Target, lysozyme from Shewanella hanedai (possibly one domain of it): MLIKHEGMVLKSYRCTAGKNTIGVGRNLDDAGISQEEALLLLANDIERLELRLTCRLPWIVKLPEPQQLVLLNMAFNLGVGGLLKFKNMLTALERQDIRSTQHEMLNSRWARQVGYRCDDLVKLVANKE
Starting template, an antibody Fv numbered sequentially along each chain: VH: QVQLVQSGAEVKKPGASVKVSCKASGYTFTDYYISWVRQAPGQGIEWMGWIRAYNDNTNYAQKVQGRVTMTTDRSTSTAYMDLRSLRSDDTAVYYCARHPQLLYASSGSRYGMDVWGQGTTVTVSS VL: DVVMTQSPLSLPVTLGQPASISCRSSQSVEYFFGINMLNWFQQRPGQSPRRLIYKGSNRASGVPDRFSGSGSGTDFTLKISRVEAEDVGFYYCMQRSLSTITFGGGTKVEIK

The two are predicted to dock like this:
Amino acid sequence: MLIKHEGMVLKSYRCTAGKNTIGVGRNLDDAGISQEEALLLLANDIERLELRLTCRLPWIVKLPEPQQLVLLNMAFNLGVGGLLKFKNMLTALERQDIRSTQHEMLNSRWARQVGYRCDDLVKLVANKE
Amino acid sequence: QVQLVQSGAEVKKPGASVKVSCKASGYTFTDYYISWVRQAPGQGIEWMGWIRAYNDNTNYAQKVQGRVTMTTDRSTSTAYMDLRSLRSDDTAVYYCARHPQLLYASSGSRYGMDVWGQGTTVTVSS
Amino acid sequence: DVVMTQSPLSLPVTLGQPASISCRSSQSVEYFFGINMLNWFQQRPGQSPRRLIYKGSNRASGVPDRFSGSGSGTDFTLKISRVEAEDVGFYYCMQRSLSTITFGGGTKVEIK
Repeated sequence: MLIKHEGMVLKSYRCTAGKNTIGVGRNLDDAGISQEEALLLLANDIERLELRLTCRLPWIVKLPEPQQLVLLNMAFNLGVGGLLKFKNMLTALERQDIRSTQHEMLNSRWARQVGYRCDDLVKLVANKE
Repeated sequence: QVQLVQSGAEVKKPGASVKVSCKASGYTFTDYYISWVRQAPGQGIEWMGWIRAYNDNTNYAQKVQGRVTMTTDRSTSTAYMDLRSLRSDDTAVYYCARHPQLLYASSGSRYGMDVWGQGTTVTVSS
Repeated sequence: DVVMTQSPLSLPVTLGQPASISCRSSQSVEYFFGINMLNWFQQRPGQSPRRLIYKGSNRASGVPDRFSGSGSGTDFTLKISRVEAEDVGFYYCMQRSLSTITFGGGTKVEIK
């Protein structure tokens, strides 16, 4: 009955009271989301990201897990499309040229925008575990 | 059903070697790591290392580095743990357990060691 | 290496009463995406370990709802809301880093 009365809207909109609203009448301005809801969203987003990455870059399943995490983190931030623009970095990583991979990460507009996040990922990508 | 079935109990003398097998069934073997752990009588669980079934990459715990070799046979979906130069303090129950690589753990329900073998008792005595 | 410290080492409990087990890591086990790579296992006498909790707070399939996990970063807690006779045994926390796996020292739960 609530879904029938409130509807289900999967993108945010402004309700008649001018509040940012989503889902089945959830007022984001006043209610926000819970920690449990945020973690559920994150899990779903990671799952979608993993599927898209392995579809577009099937060779990444062969990488050491630290390097897989670097690509997931970058793709979460940039989108899969944004990550795919890092052609030189991806080519270097596929051949395990870690120095070139790190250079391409650091020498990017993305690195200047995210600061310490890039530095952390540059350290992580060198882990061969 | 996802299953890990280990080889039977072993009795060994000090200085010998033991090779424990862990046969996997009911899942895609190459999507998972196999970890080996052991538990001495009355003691806690000690991690010995993992092997990545996809490419046979390994990482061994420092305390057993140099004495352990972990391998797989992908054609039989079987992992092996070979422990050499046995000492009496290697007497333990040895377990294999799987855990996924990151890119196949998206469901989250399979994180960590979700499936364990039944254990293999190795007794080292003179 | 990440060191996992459990307390108490022994936990005598009256049937039907709550039990609480603490696990502390020497460094955060909250890897990127904010995911806590912390698991809890139960080992009944004479049996293989059984996973109870994964990712800090998620109950594994078939685990009774009297078991719950909480915490983040370096401090985690396993709770049993009402201890039953079948809950006797050892409980272990475990972290999975990108390179290694570390278990806590274990907590023995017994009926007093």
Everything said here about structure and binding comes from computed predictions, not from measurements.

For the heavy-chain Y33E, light-chain F32V/S99N mutant, we'd expect binding to be weaker than the template's. Heavy-chain Y33, in CDR-H1, only grazes target E65 in the template. Light-chain F32, in CDR-L1, rests against target L69, and light-chain S99, in CDR-L3, lightly touches target E129. The mutant's predicted pose is too uncertain to read new contacts from. One plausible problem is E33, which brings a negative charge close to the negative E65, but the three edits aren't separated. The template stays as it was.

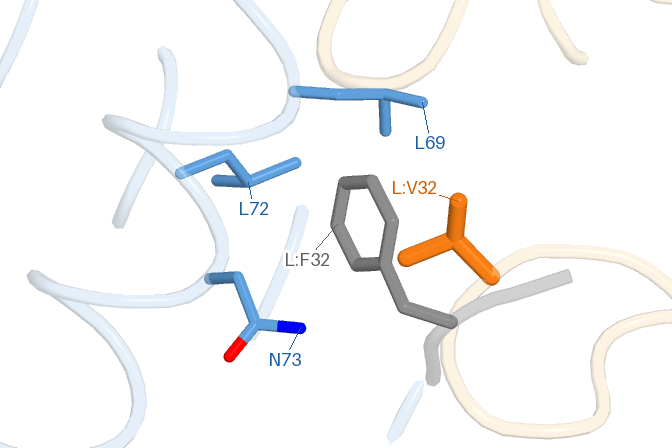
Light-chain F32V, with the old side chain in gray, the new one in orange and target residues L69, L72 and N73 in blue. Each close-up shows one of several predicted models, with close polar atoms joined by dashes; the description keeps to bonds found in a majority of the models.

Heavy-chain Y33I/Q101N with light-chain F32L, when placed in the template, is predicted to shift binding to the target unfavorably. Besides Y33 and F32, this mutant changes heavy-chain Q101, a CDR-H3 residue that lightly touches target V61, E65 and Q68. Again the model doesn't settle on a reliable pose. Isoleucine at heavy-chain 33 gives up an aromatic ring beside E65, which may contribute, though any of the three edits could be responsible. None is kept.

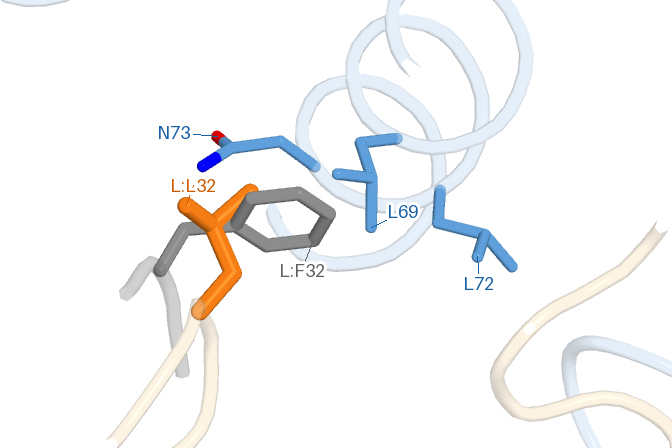
Light-chain F32L, shown with target residues L69, L72 and N73.

With heavy-chain W50N/L102I, the binder is expected to bind just as tightly. W50, in CDR-H2, packs against target E129, and N50 loses that contact. L102, in CDR-H3, packs on target E65, L69 and L72 while its backbone hydrogen-bonds to E65. I102 keeps the backbone bond but packs only on L69. Light-chain L98 also lets go of target L124. In return, heavy-chain Y33 hydrogen-bonds to E65 and heavy-chain Q101 to target Q68, and these polar gains may offset the lost packing. With no predicted improvement, the template is unchanged.

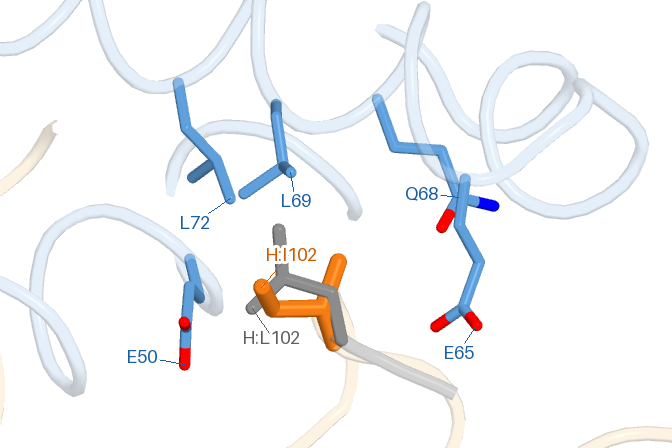
Heavy-chain L102I, shown with target residues E50, E65, Q68, L69 and L72.

For the heavy-chain Y33A/Y54F/N55D mutant, we'd expect binding to be weaker than the template's. Y33 sits by target E65. Y54 and N55, both in CDR-H2, sit by target K62, with Y54 packed on it and N55 just in reach. The mutant has no dependable pose. F54 keeps an aromatic ring and D55 puts a negative charge near a lysine, so neither is an obvious fault. A33 does remove a ring, but the contacts can't show which edit matters. The template carries on without them.

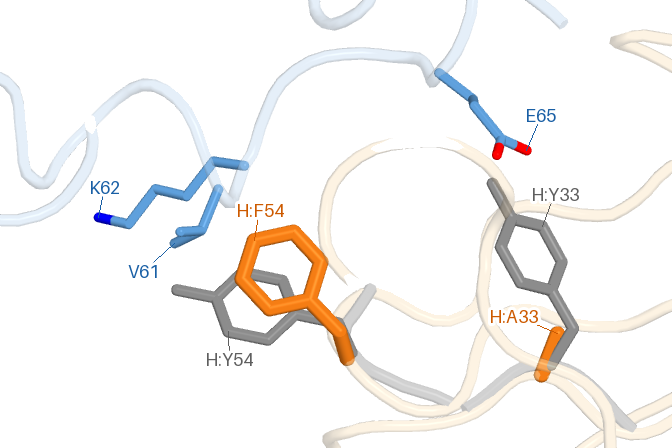
Heavy-chain Y54F and Y33A, laid onto the earlier design's pose, with target residues V61, K62 and E65.

Heavy-chain L102I/L103F with light-chain R96L, when placed in the template, is predicted to shift binding to the target unfavorably. L103, in CDR-H3, has broad contacts with target E50, T54, I60, V61, Q68 and L72. R96, in CDR-L3, forms a salt bridge with target E65. The mutant's placement is not predicted with confidence. Leucine at light-chain 96 has no charge with which to answer E65, a likely cost, but L103F arrives in the same mutant and can't be cleared. The template is retained.

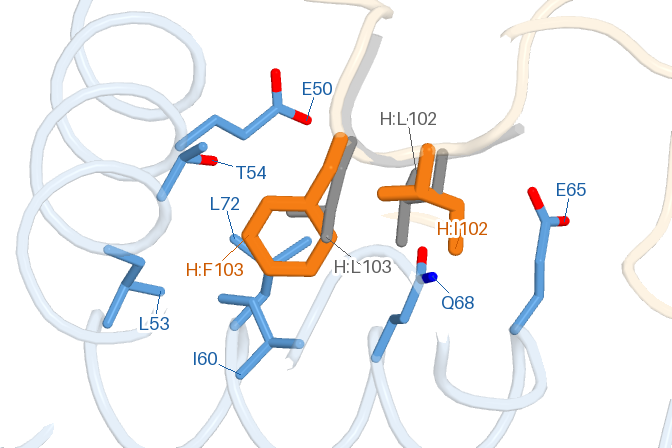
Heavy-chain L103F and L102I, shown with target residues E50, L53, T54, I60, E65, Q68 and L72.

With light-chain F32R/F33S/L98V, the binder is expected to bind less tightly. All three positions face greasy parts of the target: F32 packs on L69; F33, also in CDR-L1, on L42, I46, L72, N73 and F76; and L98, in CDR-L3, on P66, L69 and L124. No trustworthy pose emerges for the mutant. A charged arginine facing L69 is probably a poor match, though the edits aren't tested apart. The template keeps its original residues.

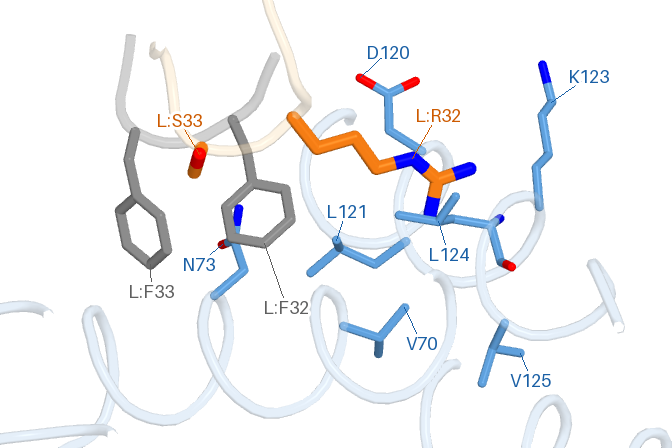
Light-chain F33S and F32R, laid onto the earlier design's pose, with target residues V70, N73, D120, L121, K123, L124 and V125.

For the light-chain F33N/N58T mutant, we'd expect binding to be weaker than the template's. N58, in CDR-L2, has no lasting contact with the target in the template, whereas F33 packs on five target residues, most of them greasy. The mutant's pose can't be relied on. The smaller, polar N33 probably can't replace that much packing in this template, although N58T isn't ruled out as a contributor. Neither edit is adopted.

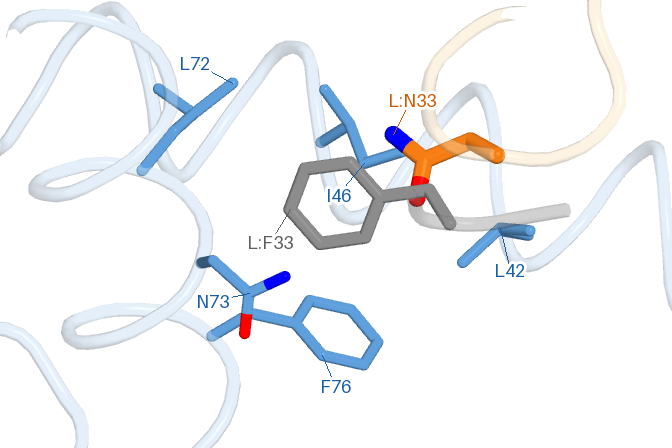
Light-chain F33N, shown with target residues L42, I46, L72, N73 and F76.

Heavy-chain S106N with light-chain F32I, when placed in the template, is predicted to leave binding to the target where it was. S106, in CDR-H3, hydrogen-bonds to target E50, and N106 loses that bond. I32 still packs on L69, as F32 does, perhaps because isoleucine is also greasy. Light-chain L98 drops its contact with L124. The template doesn't change.

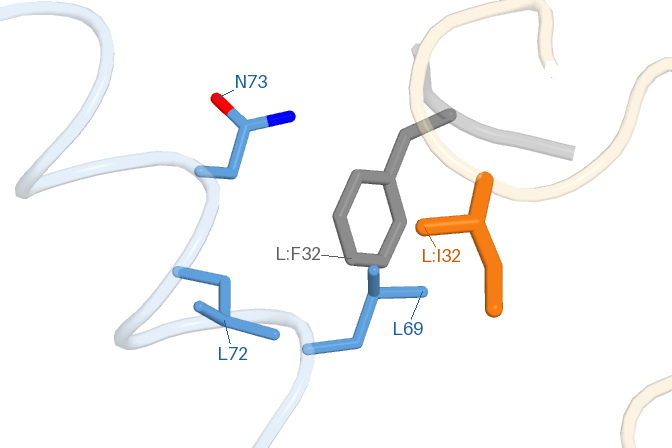
Light-chain F32I, shown with target residues L69, L72 and N73.

With heavy-chain H99R/L102I, the binder is expected to bind more tightly. H99, in CDR-H3, has no steady partner on the target, while R99 forms a salt bridge with E65, a natural pairing of opposite charges. I102 keeps its backbone hydrogen bond to E65 but now packs on E65 alone, and heavy-chain L103 loses T54. L102I came out neutral when paired with W50N, so H99R is the likelier source of the gain, though it isn't tested alone. Both edits go into the template.

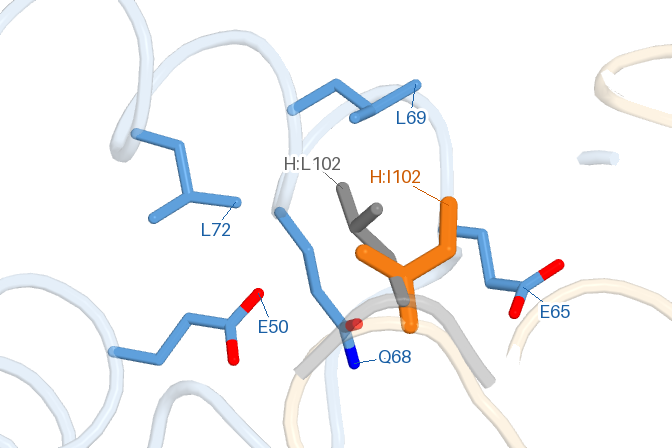
Heavy-chain L102I, shown with target residues E50, E65, Q68, L69 and L72.

For the heavy-chain Y33F/A105P, light-chain F33N mutant, we'd expect binding to be far stronger than the template's. In this template, heavy-chain Y33 packs on E65 and hydrogen-bonds to E129; F33 gives up the bond but packs on both. A105, in CDR-H3, has no steady contact, and P105 just reaches V61. Light-chain F33 now only skims L42 and F76, and N33 packs on F76. Heavy-chain R52, in CDR-H2, gains packing and a salt bridge with E129 but loses its hydrogen bond to the backbone of K62. L103 regains T54 and loses L72. The new R52–E129 charge pairing may explain part of the large gain, but no single edit can be credited. All three are carried forward.

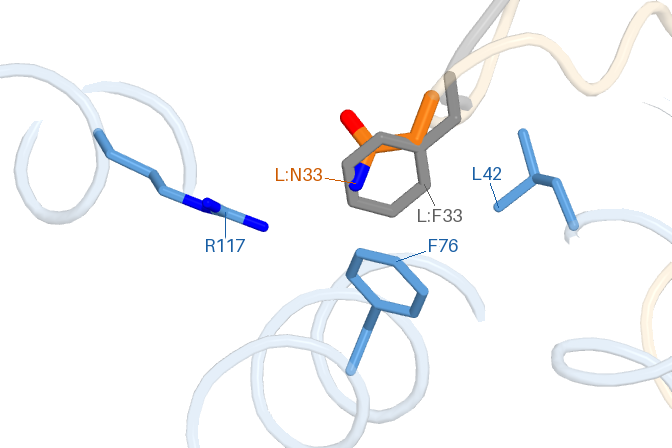
Light-chain F33N, shown with target residues L42, F76 and R117.

Heavy-chain R52L/I102L with light-chain F32M, when placed in the template, is predicted to shift binding to the target strongly in the wrong direction. R52 hydrogen-bonds to the backbone of V61 and L63, packs on K62 and E129, and pairs its charge with E129. I102 holds E65, and F32 packs on L69 and N73. The mutant yields no firm pose. Leucine at 52 can make neither the salt bridge nor the side-chain hydrogen bonds, which is the most evident loss, but the edits come as a set. The template is left alone.

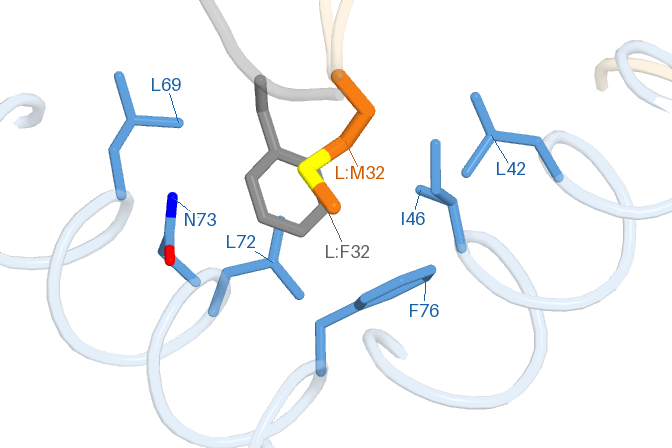
Light-chain F32M, shown with target residues L42, I46, L69, L72, N73 and F76.

With heavy-chain I102L and light-chain N33I/S97N, the binder is expected to bind more tightly. L102 keeps the backbone hydrogen bond to E65 and widens its packing from E65 alone to E65, Q68, L69 and L72. I33 packs on L42 as well as F76. S97, in CDR-L3, has no steady contact before or after its change to asparagine. R52 regains its hydrogen bond to the backbone of K62. Extra greasy packing at heavy-chain 102 and light-chain 33 is a reasonable explanation, with the share of each unknown. All three edits join the template.

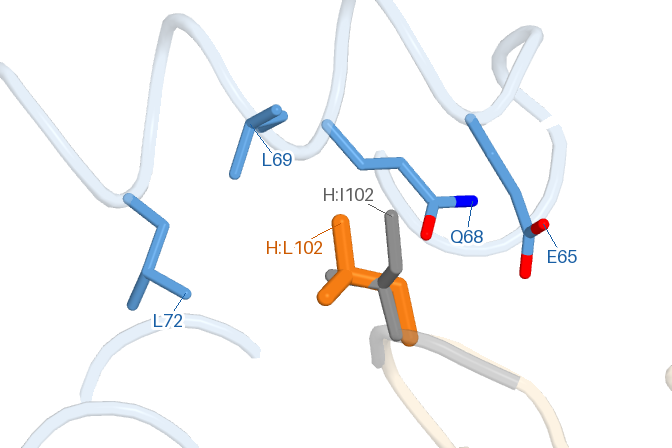
Heavy-chain I102L, shown with target residues E65, Q68, L69 and L72.

For the heavy-chain R52Y/R99Y, light-chain R96V mutant, we'd expect binding to be far weaker than the template's. R52 hydrogen-bonds to the backbone of V61, K62 and L63 and forms a salt bridge with E129, while R99 and R96 both form salt bridges with E65. The mutant is left without a confident pose. Three positive charges facing target glutamates vanish at once, which plausibly accounts for the size of the drop, but not for how it divides among them. The arginines stay in the template.

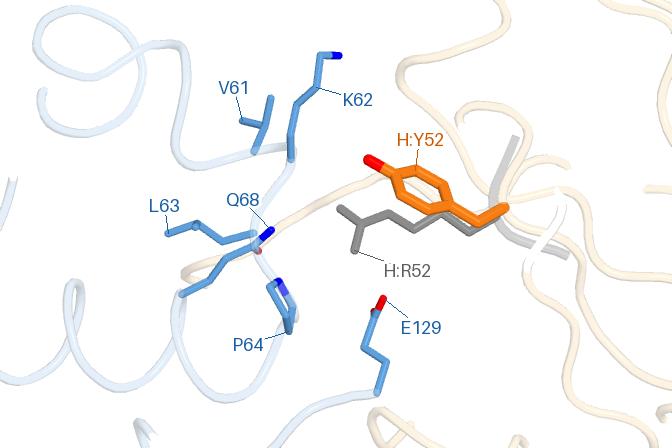
Heavy-chain R52Y, laid onto the earlier design's pose, with target residues V61, K62, L63, P64, Q68 and E129.

Heavy-chain Y104S with light-chain F32E, when placed in the template, is predicted to shift binding to the target very unfavorably. Here the contacts can be read. Y104, in CDR-H3, brushes T54 and V61, and S104 keeps only T54. F32 packs on L69, N73 and F76, and E32 swaps that for a hydrogen bond to N73. Heavy-chain Q101 gains a hydrogen bond to the backbone of V61, and heavy-chain Y111 one to E50. R52 loses its packing on K62 and its bond to that residue's backbone, and L103 loses T54. A charged E32 probably suits the greasy L69 and F76 poorly, though Y104S may share the blame. Neither edit is kept.

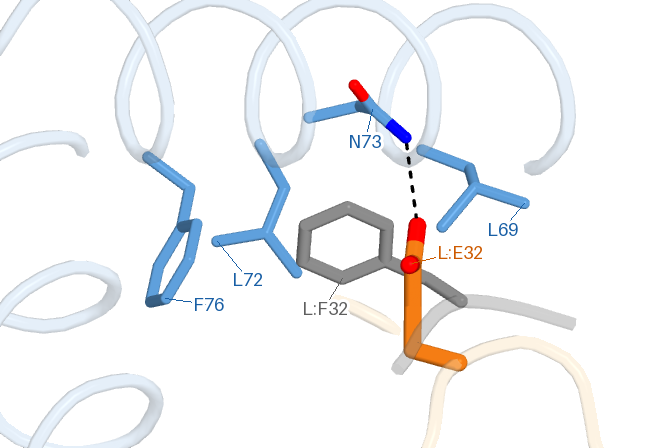
Light-chain F32E, shown with target residues L69, L72, N73 and F76.

The best design overall is therefore the mutant that brought in heavy-chain I102L and light-chain N33I/S97N. Relative to the start it carries heavy-chain Y33F/H99R/A105P and light-chain F33I/S97N, and it is predicted to bind far more strongly.
Final design: VH: QVQLVQSGAEVKKPGASVKVSCKASGYTFTDYFISWVRQAPGQGIEWMGWIRAYNDNTNYAQKVQGRVTMTTDRSTSTAYMDLRSLRSDDTAVYYCARRPQLLYPSSGSRYGMDVWGQGTTVTVSS VL: DVVMTQSPLSLPVTLGQPASISCRSSQSVEYFIGINMLNWFQQRPGQSPRRLIYKGSNRASGVPDRFSGSGSGTDFTLKISRVEAEDVGFYYCMQRNLSTITFGGGTKVEIK

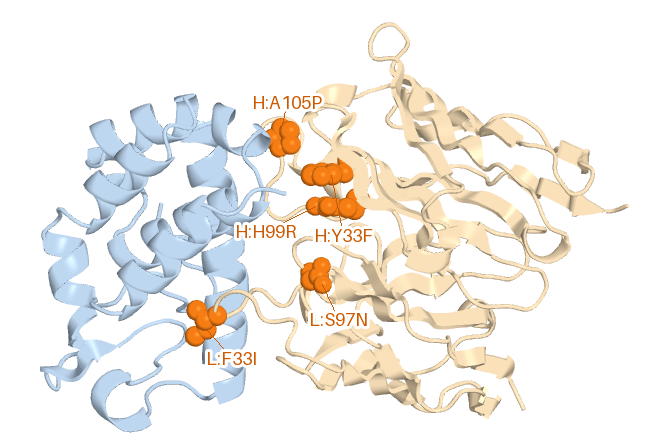
The whole final complex, with the target in pale blue, the binder in pale orange and the side chains that differ from the start as orange spheres.

For this target, the predictions favor positive charge opposite its glutamates. Heavy-chain R99 and light-chain R96 both pair with E65, and heavy-chain R52 pairs with E129 while holding the backbone of V61, K62 and L63. Every mutant that replaces R52 or R96 with an uncharged residue is predicted to be weaker, always alongside other edits. Heavy-chain 33 seems to want an aromatic ring: Y and F appear in the better designs, while E, I and A appear only in weaker mutants.

Greasy side chains suit the rest. Heavy-chain L103 packs broadly in CDR-H3. At heavy-chain 102 both leucine and isoleucine are workable, with leucine reaching more of the target in the final design. Light-chain F32 covers L69, N73 and F76; isoleucine holds even there, but V, L, M, R and E all sit in weaker mutants. Light-chain 33 depends on its surroundings, since asparagine appears in both a weaker and a much stronger mutant, and isoleucine serves in the final design. Heavy-chain W50 and S106 look more forgiving, each changed once without a predicted loss.

What the predictions advise against is giving up the arginines, placing a negative charge beside E65, or turning a charged side chain toward the greasy surface around L69 and F76. Because nearly all these edits were tried in groups, each lesson is a lead to test singly.